# Minibinder mutations at the interface with a DUF1934 protein

The target is a DUF1934 domain-containing protein from Oscillospiraceae.

Target sequence: MDIKDVDIKLVSRQYEDFDDDPANYEQTEVLSVGTYKKTADGYVIEYEESEATGFEGCTTRIESFGKKKVVMSRRGSVSSELVIEPGEKHHCVYGTLYGNFEVGVEARKVSDKLTDDGGRLTFTYVVDVNSGLIGTFDIDIQLKIR

Starting binder sequence: GKIRKFLLAIMIIETGLELASEVKREGHTLENLARKAFSQLFNPFSRKKNVKSEEELEEYAKSAKLLKTFDLEAQGYKFEIFVYEVPPQ

Modelled complex:
């Protein structure tokens, strides 16, 4: 069986570039049901966005490639593709309801503890727009097979 | 260049008393609040909706008092910022 239903717990923390206090962050928790499958180089997680995340009508896809990189994409009413790879800055397209932005994305860390039975994927990345720092994001994803 | 012009309506005040007090107390400029709202746009999982479309802004303008406008240039984009006092619910 290539595709499994999973419970997804995603915690996102956003740190502002103008505030050096590490206790100042914005945290969001996403609880969803989605699909999980093994690929040649890792795993793919997919789920439908809801009003709770502000992207209702979009499908979000998170593909791990071990600790090498994570590709986080969204399709539907908006479209995005973020390539999160340690040691390499990628120029990506980030879609919003108000337009598309070219963003610079570079990972600080990728920790892939995913298995065929679920697990945990965490990564930290920095975003800029035209080399102006936007902020740092910590993403923590925990999967439980249903 | 600056080939993209982006209209960004930021509703910073849900209650006029709270924002006015925060701006006065901390010495913050409305610019810092606008930059925070802009940065949140790039959070893929944020529910915060401090950025408004032109249509949403027109709805607020029907019942809200415009307090201030200013321009913000950030990362090669130009934004028009509109600050409204929204009536209490």
């Amino acid at each position: 069986m290539d595709i499994k239903d999973v419970d997804i717990k995603l915690v996102s923390r956003q740190y502002e570039d103008f505030d050096d206090d590490p206790a100042n962050y914005e945290q969001t928790e996403v609880l969803s049901v989605g699909t999980y499958k093994k690929t040649a180089d890792g795993y793919v997680i997919e789920y439908e966005e809801s009003e709770a995340t502000g992207f209702e009508g979009c499908t979000t896809r998170i593909e791990s490639f071990g600790k090498k990189k994570v590709v986080m994409s969204r399709r539907g009413s908006v479209s995005s593709e973020l390539v999160i790879e340690p040691g390499e800055k990628h120029h990506c397209v980030y879609g919003t309801l108000y337009g598309n932005f070219e963003v610079g994305v570079e990972a600080r860390k990728v920790s892939d503890k995913l298995t065929d039975d679920g697990g945990r994927l965490t990564f930290t990345y920095v975003v800029d727009v035209n080399s102006g720092l936007i902020g740092t994001f910590d993403i923590d994803i925990q999967l439980k097979i249903r | 260049g600056k080939i993209r012009k982006f209209l960004l309506a930021i509703m910073i005040i849900e209650t006029g008393l709270e924002l006015a007090s925060e701006v006065k107390r901390e010495g913050h400029t409305l610019e810092n609040l606008a930059r925070k709202a802009f940065s949140q746009l790039f959070n893929p999982f944020s529910r915060k909706k401090n950025v408004k479309s032109e249509e949403e802004l027109e709805e607020y303008a029907k019942s809200a008092k415009l307090l201030k406008t200013f321009d913000l240039e950030a990362q090669g984009y130009k934004f028009e910022i509109f600050v409204y006092e929204v009536p209490p619910q």

All structures and outcomes here are computed predictions, plausible but unconfirmed by measurement.

## The second helix and the central contacts

Could you say whether E56G weakens or strengthens the binder's predicted grip on the target?

Result: Neither, the modelled grip is essentially unchanged. E56, in the binder's second helix, only grazes target Y98, and glycine makes no lasting contact, so there seems little to lose. The starting sequence remains the best design so far.

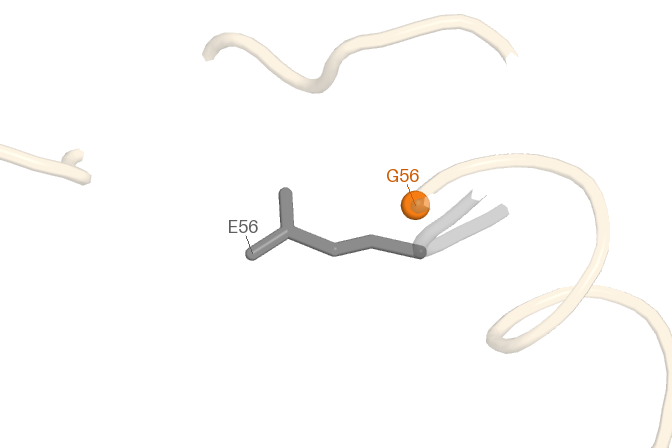
E56G, with no target residue near enough to draw; close-ups show old side chains in gray, new ones in orange and target residues in blue. Only one of the repeated predictions is pictured each time, with dashes for its possible hydrogen bonds; some don't hold up in repeat predictions, and the text doesn't count them.

What happens to predicted binding when the binder carries F42V and Y77W?

Result: Binding probably deteriorates sharply. F42, in the binder's first helix, nestles among target Y94, F101, V103, V129 and I134, while Y77, in its fourth strand, meets target F101 and V129. The mutant cannot be placed reliably. Valine may underfill this hydrophobic patch and tryptophan may crowd it, but their effects cannot be separated.

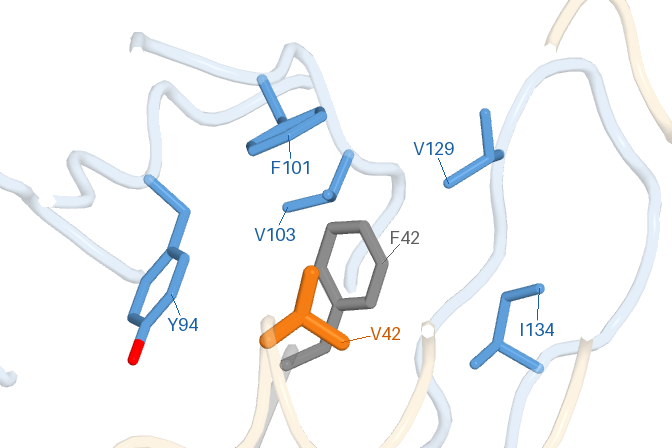
F42V beside target Y94, F101, V103, V129 and I134.

Is the mutant with P44W and Q75M expected to bind the target worse?

Result: Yes, it is predicted to bind far worse. Both binder residues lie in loops. P44 rests against target Y94 and F137, with a backbone hydrogen bond to target R74; Q75 touches target V129 and G132, with a backbone bond to target N130. No dependable arrangement emerges for the mutant. Tryptophan's bulk is a plausible cause, though either mutation could be responsible.

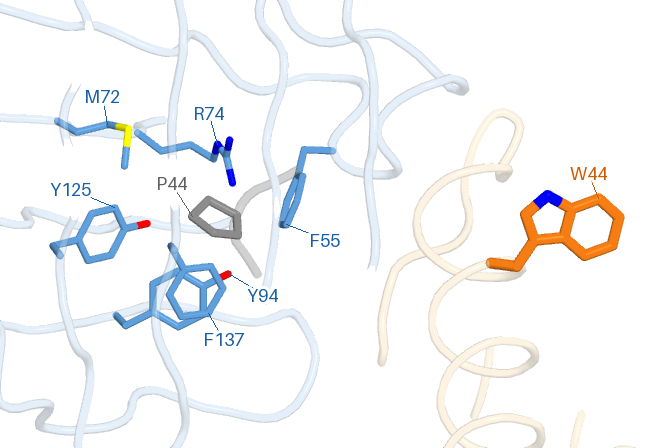
P44W overlaid on the earlier pose, with target F55, M72, R74, Y94, Y125 and F137.

If F45Y and S63K were the only differences from the best design so far, would predicted binding remain the same?

Result: Yes, it is expected to stay about the same. Binder loop residue F45 sits against target L10, S12, V30, M72 and I139. Tyrosine keeps most of this packing and adds hydrogen bonds to target T28 and Y47, but the salt bridge from binder K48 to target E26 disappears, so gains and losses may cancel. Position 63, in the binder's second helix, stays clear of the target.

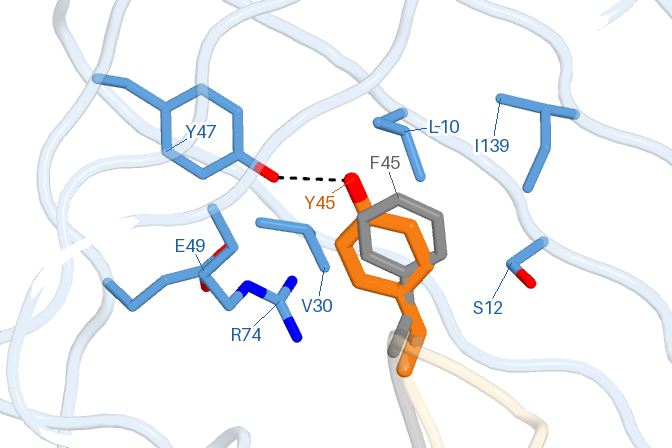
F45Y among target L10, S12, V30, Y47 and I139.

## Around target Y98 and the neighbouring binder loop

Can you estimate whether I12N improves, impairs or maintains binding?

Result: It likely improves binding, by a large predicted margin. I12, in the binder's first strand, has no stable partner on the target, whereas the asparagine amide hydrogen-bonds to the backbone of target Y98. The binder shifts, bringing its L17 and L19 against target Y98 and its H28 against target F18. The new bond may anchor this arrangement. I12N is carried forward in the best design so far.

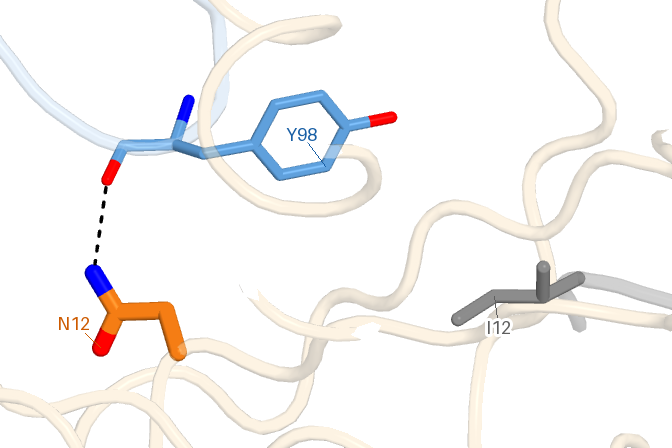
I12N beside target Y98, with the old binder overlaid on the new pose.

Does N12V weaken or strengthen the modelled grip?

Result: It greatly weakens the predicted grip. Valine's side chain cannot hydrogen-bond to the backbone of target Y98. The pose shifts again, and binder L17, L19 and H28 lose the packing they had gained. Since isoleucine and valine both fare poorly, the polar amide is probably what matters.

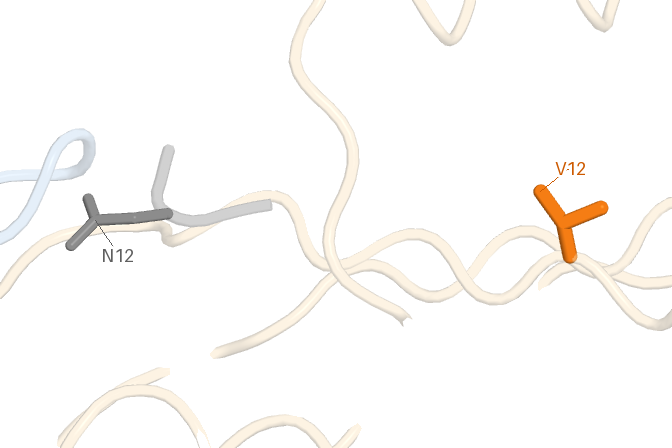
N12V, with the old binder overlaid on the new pose and no target residue within drawing range.

What happens to computed binding when the binder carries N50W?

Result: Predicted binding probably stays level. Binder loop residue N50 hydrogen-bonds to target Y98, while tryptophan instead lies against target G54, L97 and Y98. Exchanging a polar bond for broader packing appears to be an even trade, and N50 stays.

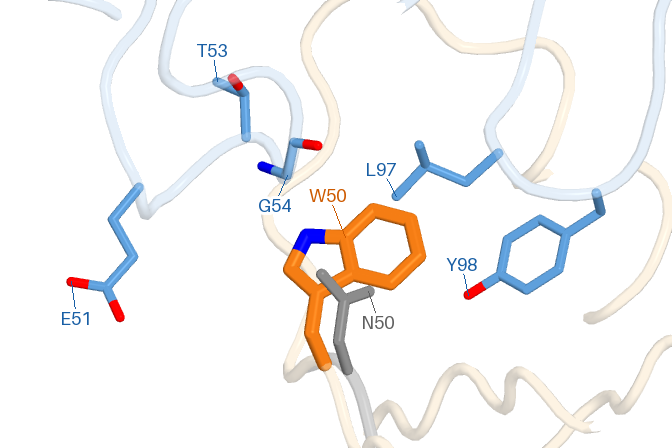
N50W near target G54, L97 and Y98.

Is the mutant with R47T and F79M predicted to bind worse?

Result: No, it is expected to bind about equally. In the binder's loop, threonine preserves R47's contact with target T28 but drops its hydrogen bond to the backbone of target E29. In the fourth strand, binder F79 touches target F101, whereas methionine touches target Y98. Both positions still engage the target, which may explain the tolerance. Neither mutation is kept.

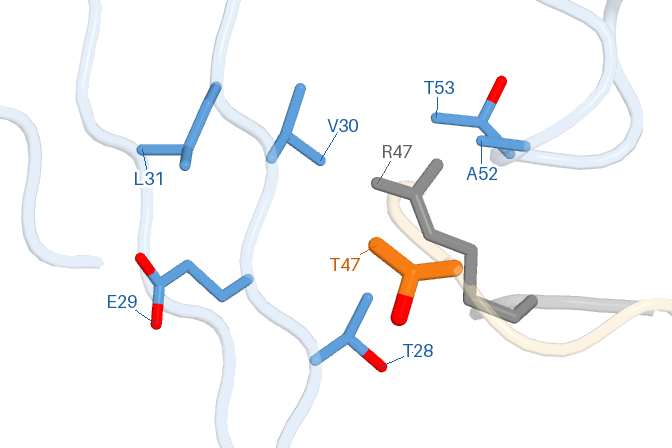
R47T near target T28, E29, V30, L31, A52 and T53.

## The first helix and its flanking loops

If F38M were the only change to the best design so far, would modelled binding remain the same?

Result: No, it is predicted to decrease. F38, in the binder's first helix, leans on target I134, and methionine holds no consistent contact. Binder N12, L17 and L19 also lose their contacts with target Y98. The rigid ring may help seat the binder in a way that a flexible chain cannot.

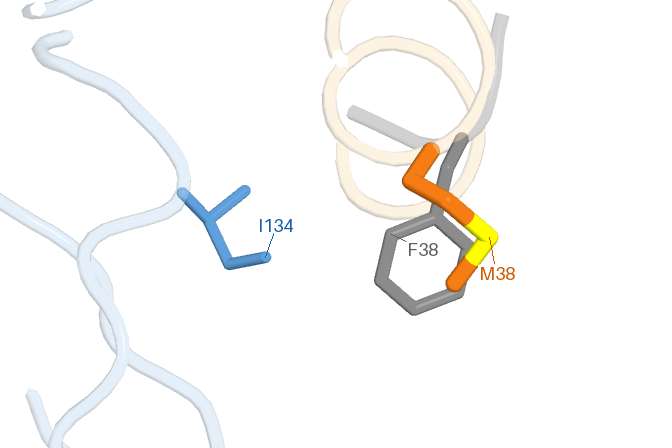
F38M beside target I134.

Would you expect F45L to improve, impair or maintain binding?

Result: It likely maintains predicted binding. Leucine stays against target L10 and S12 and adds V11, while giving up the ring's contacts with target V30, M72 and I139. A fairly large aliphatic side chain seems able to stand in for the aromatic one. With no clear gain, the binder keeps F45.

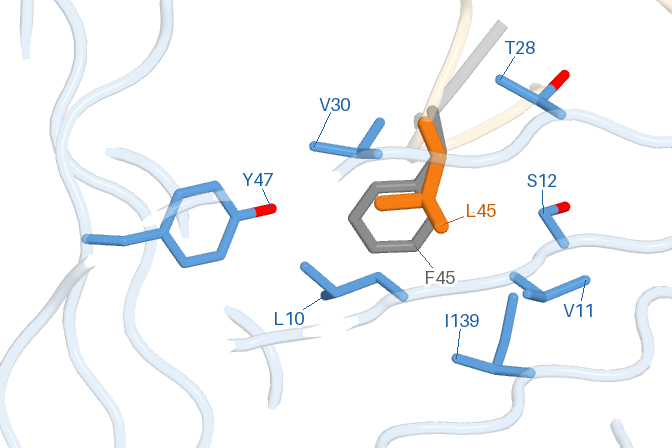
F45L among target L10, V11, S12, V30 and I139.

Can you tell whether H28F weakens or strengthens the predicted grip?

Result: Neither, the computed grip hardly changes. Binder loop residue H28 touches target F18 and hydrogen-bonds to target D19. Phenylalanine lies against both but cannot form that bond, so the added packing perhaps just compensates. The mutation is not retained.

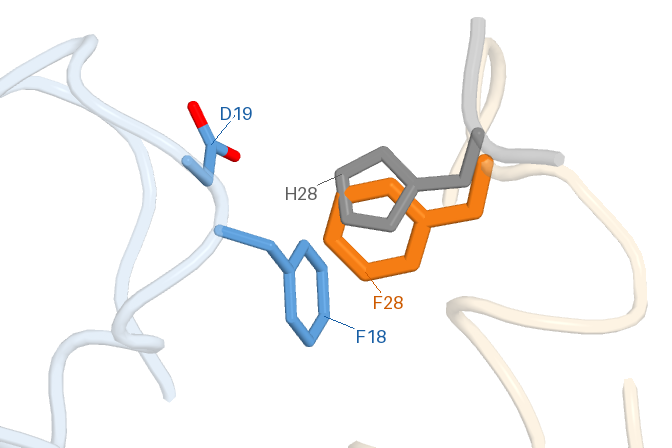
H28F beside target F18 and D19.

What becomes of predicted binding when the binder carries P44L?

Result: Binding probably deteriorates severely. Proline fits against target Y94 and makes a backbone hydrogen bond to target R74; with leucine, the model finds no trustworthy placement. Hydrophobic character alone seems insufficient here. Proline's compact ring and restricted backbone may give the binder's loop the shape it needs.

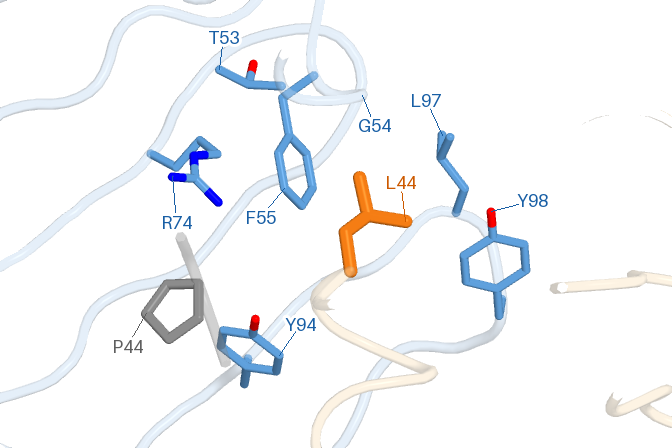
P44L overlaid on the earlier pose, with target F55, R74, Y94, L97 and Y98.

Is the F45V mutant expected to bind the target worse?

Result: Yes, it is predicted to bind worse. Valine reaches target L10, S12, T28 and V30, but not M72 or I139. Leucine also misses M72 and I139 without penalty, so these losses alone do not explain the result. Valine may be too small, or its branching near the backbone may suit the binder's loop poorly.

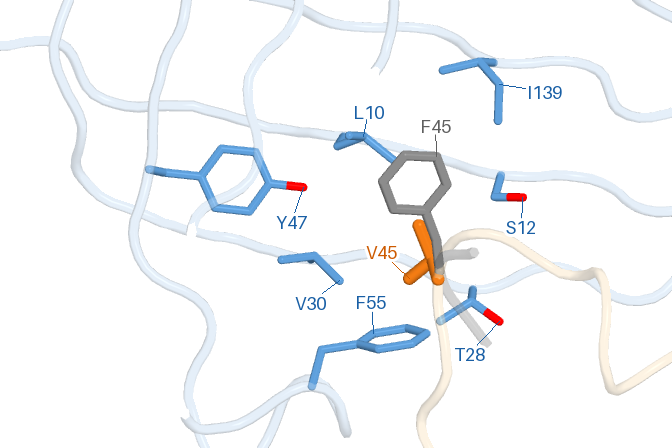
F45V among target L10, S12, T28, V30 and I139.

If E26R and H28S were the only differences from the best design so far, would computed binding remain the same?

Result: No, it is predicted to increase. Binder loop residue E26 has no regular target contact, while arginine lies against target P22 and makes a backbone hydrogen bond to target D21. Binder S28 gives up histidine's contact with target F18, keeps a hydrogen bond to target D19 and adds a backbone bond to D21. Nearby, binder R25 gains a salt bridge with target E16 and contacts with target D21 and A23.

More positive charge and less bulk may let this segment approach the acidic target loop, although neither mutation can be credited alone. Both join I12N in the best design so far.

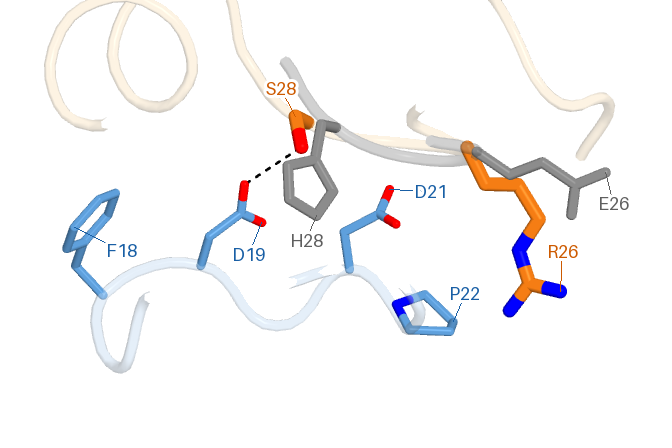
E26R and H28S with target F18, D19, D21 and P22.

Can you estimate whether F42Q improves, impairs or maintains binding?

Result: It likely impairs binding, and the predicted loss is large. Glutamine still touches target V129 and makes a backbone hydrogen bond to target Y94, but the ring's packing with target Y94, F101, V103 and I134 is gone. The binder shifts, and its N12, L17 and L19 disengage from target Y98. A polar amide seems a poor match for this greasy patch.

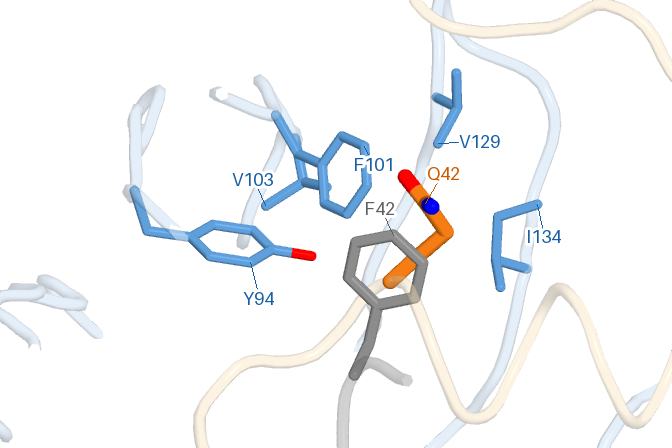
F42Q beside target Y94, F101, V103, V129 and I134.

## The second strand, the loops and the first helix

Does K24I weaken or strengthen the binder's computed grip?

Result: It markedly weakens the predicted grip. K24, in the binder's second strand, only brushes target A23, and isoleucine has no persistent contact, so direct contacts explain little. However, binder R25 loses its hold on target E16 and D21, and binder N12 loses its bond to target Y98. The effect may be indirect, through the way the strand sits.

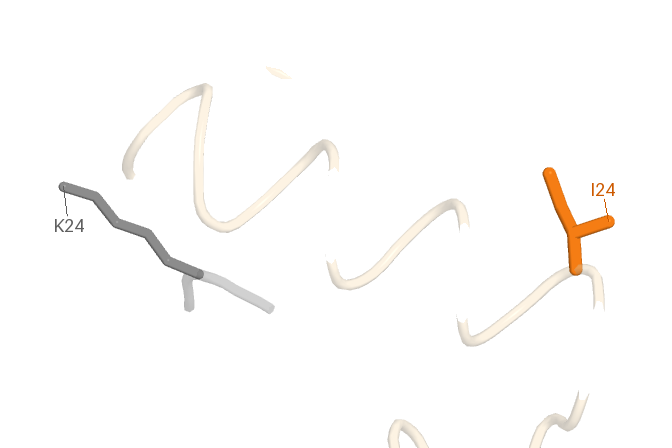
K24I, with the old binder overlaid on the new pose and no target residue close enough to show.

What happens to modelled binding when the binder carries P44E?

Result: Predicted binding probably deteriorates. Glutamate retains the backbone bond to target R74 and the contact with target Y94, trades target F137 for M72 and L82, and adds a salt bridge with R74. That charge pairing may be why it fares less badly than leucine, yet it apparently cannot make up for proline's shape.

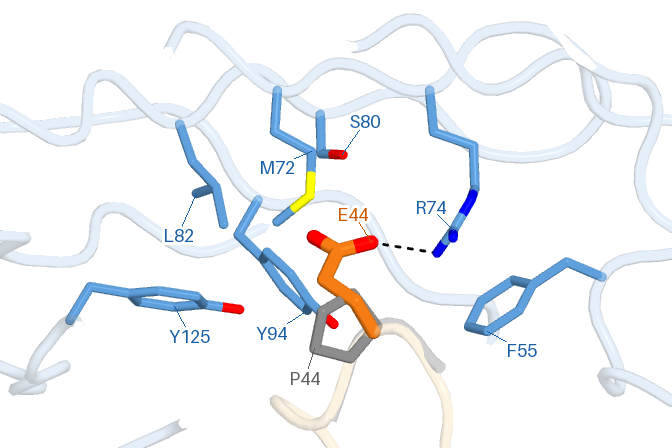
P44E among target M72, R74, L82 and Y94.

Is the mutant with S28D and F38I predicted to bind worse?

Result: Yes, it is expected to bind much worse. Binder S28 hydrogen-bonds to target D19 and D21, and binder F38 rests on target F101 and I134; neither replacement keeps a stable contact. Binder N12 and R25 also lose their bonds to target Y98 and E16, respectively. Aspartate may be repelled by the acidic target loop, and isoleucine may lack the ring's reach, but their shares are unknown. Neither is kept.

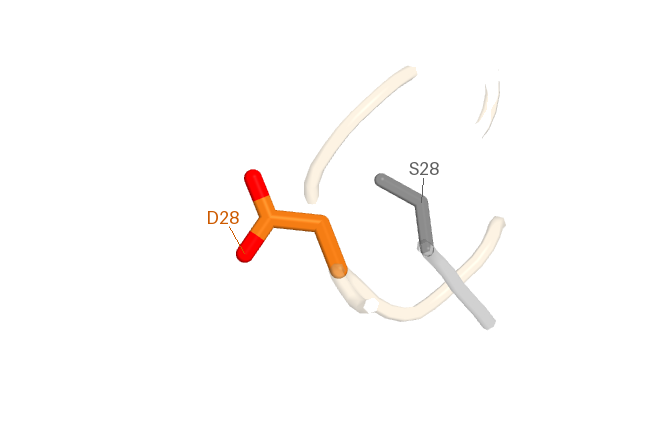
S28D, with the old binder overlaid on the new pose and no target residue near enough to appear.

## The whole interface

The best design overall carries I12N, E26R and H28S. It is predicted to bind far better than the starting design, and its interface is modelled with confidence.

Final binder sequence: GKIRKFLLAIMNIETGLELASEVKRRGSTLENLARKAFSQLFNPFSRKKNVKSEEELEEYAKSAKLLKTFDLEAQGYKFEIFVYEVPPQ

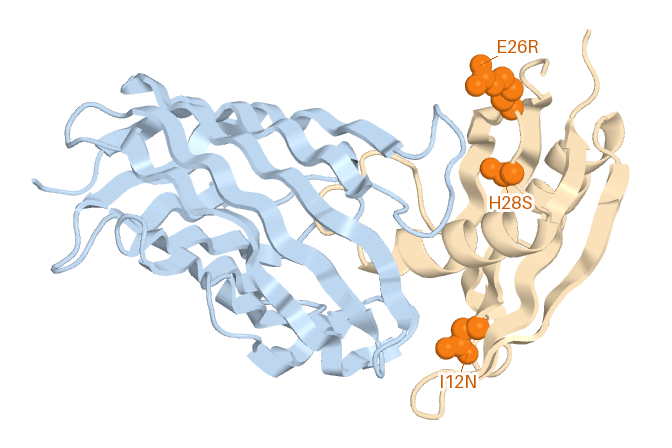
The final complex, with the target pale blue, the binder pale orange and the side chains changed by I12N, E26R and H28S as orange spheres.

The predictions favor a binder with a hydrophobic center. Its F42 fills the patch formed by target Y94, F101, V103, V129 and I134, with a supporting ring at F38. In the following binder loop, position 44 does best as proline, and position 45, facing target L10 and S12, needs a sizeable, mostly nonpolar side chain such as phenylalanine, tyrosine or leucine.

Around that center, the predictions favor well-placed polar groups. Binder N12 bonds to the backbone of target Y98, while binder L17 and L19 lie against the same tyrosine. Binder R26 and S28, as a pair, suit the acidic target loop around D19 and D21, with binder R25 reaching target E16.

The binder changes to avoid are nonpolar branched residues at 12, glutamine at 42, replacement of F38 or P44, and valine at 45. Valine at 42 and aspartate at 28 are also suspect, though each appears only in a double mutant. K24 is worth keeping despite its slight contact, since a residue at the edge may help position those that carry the interface.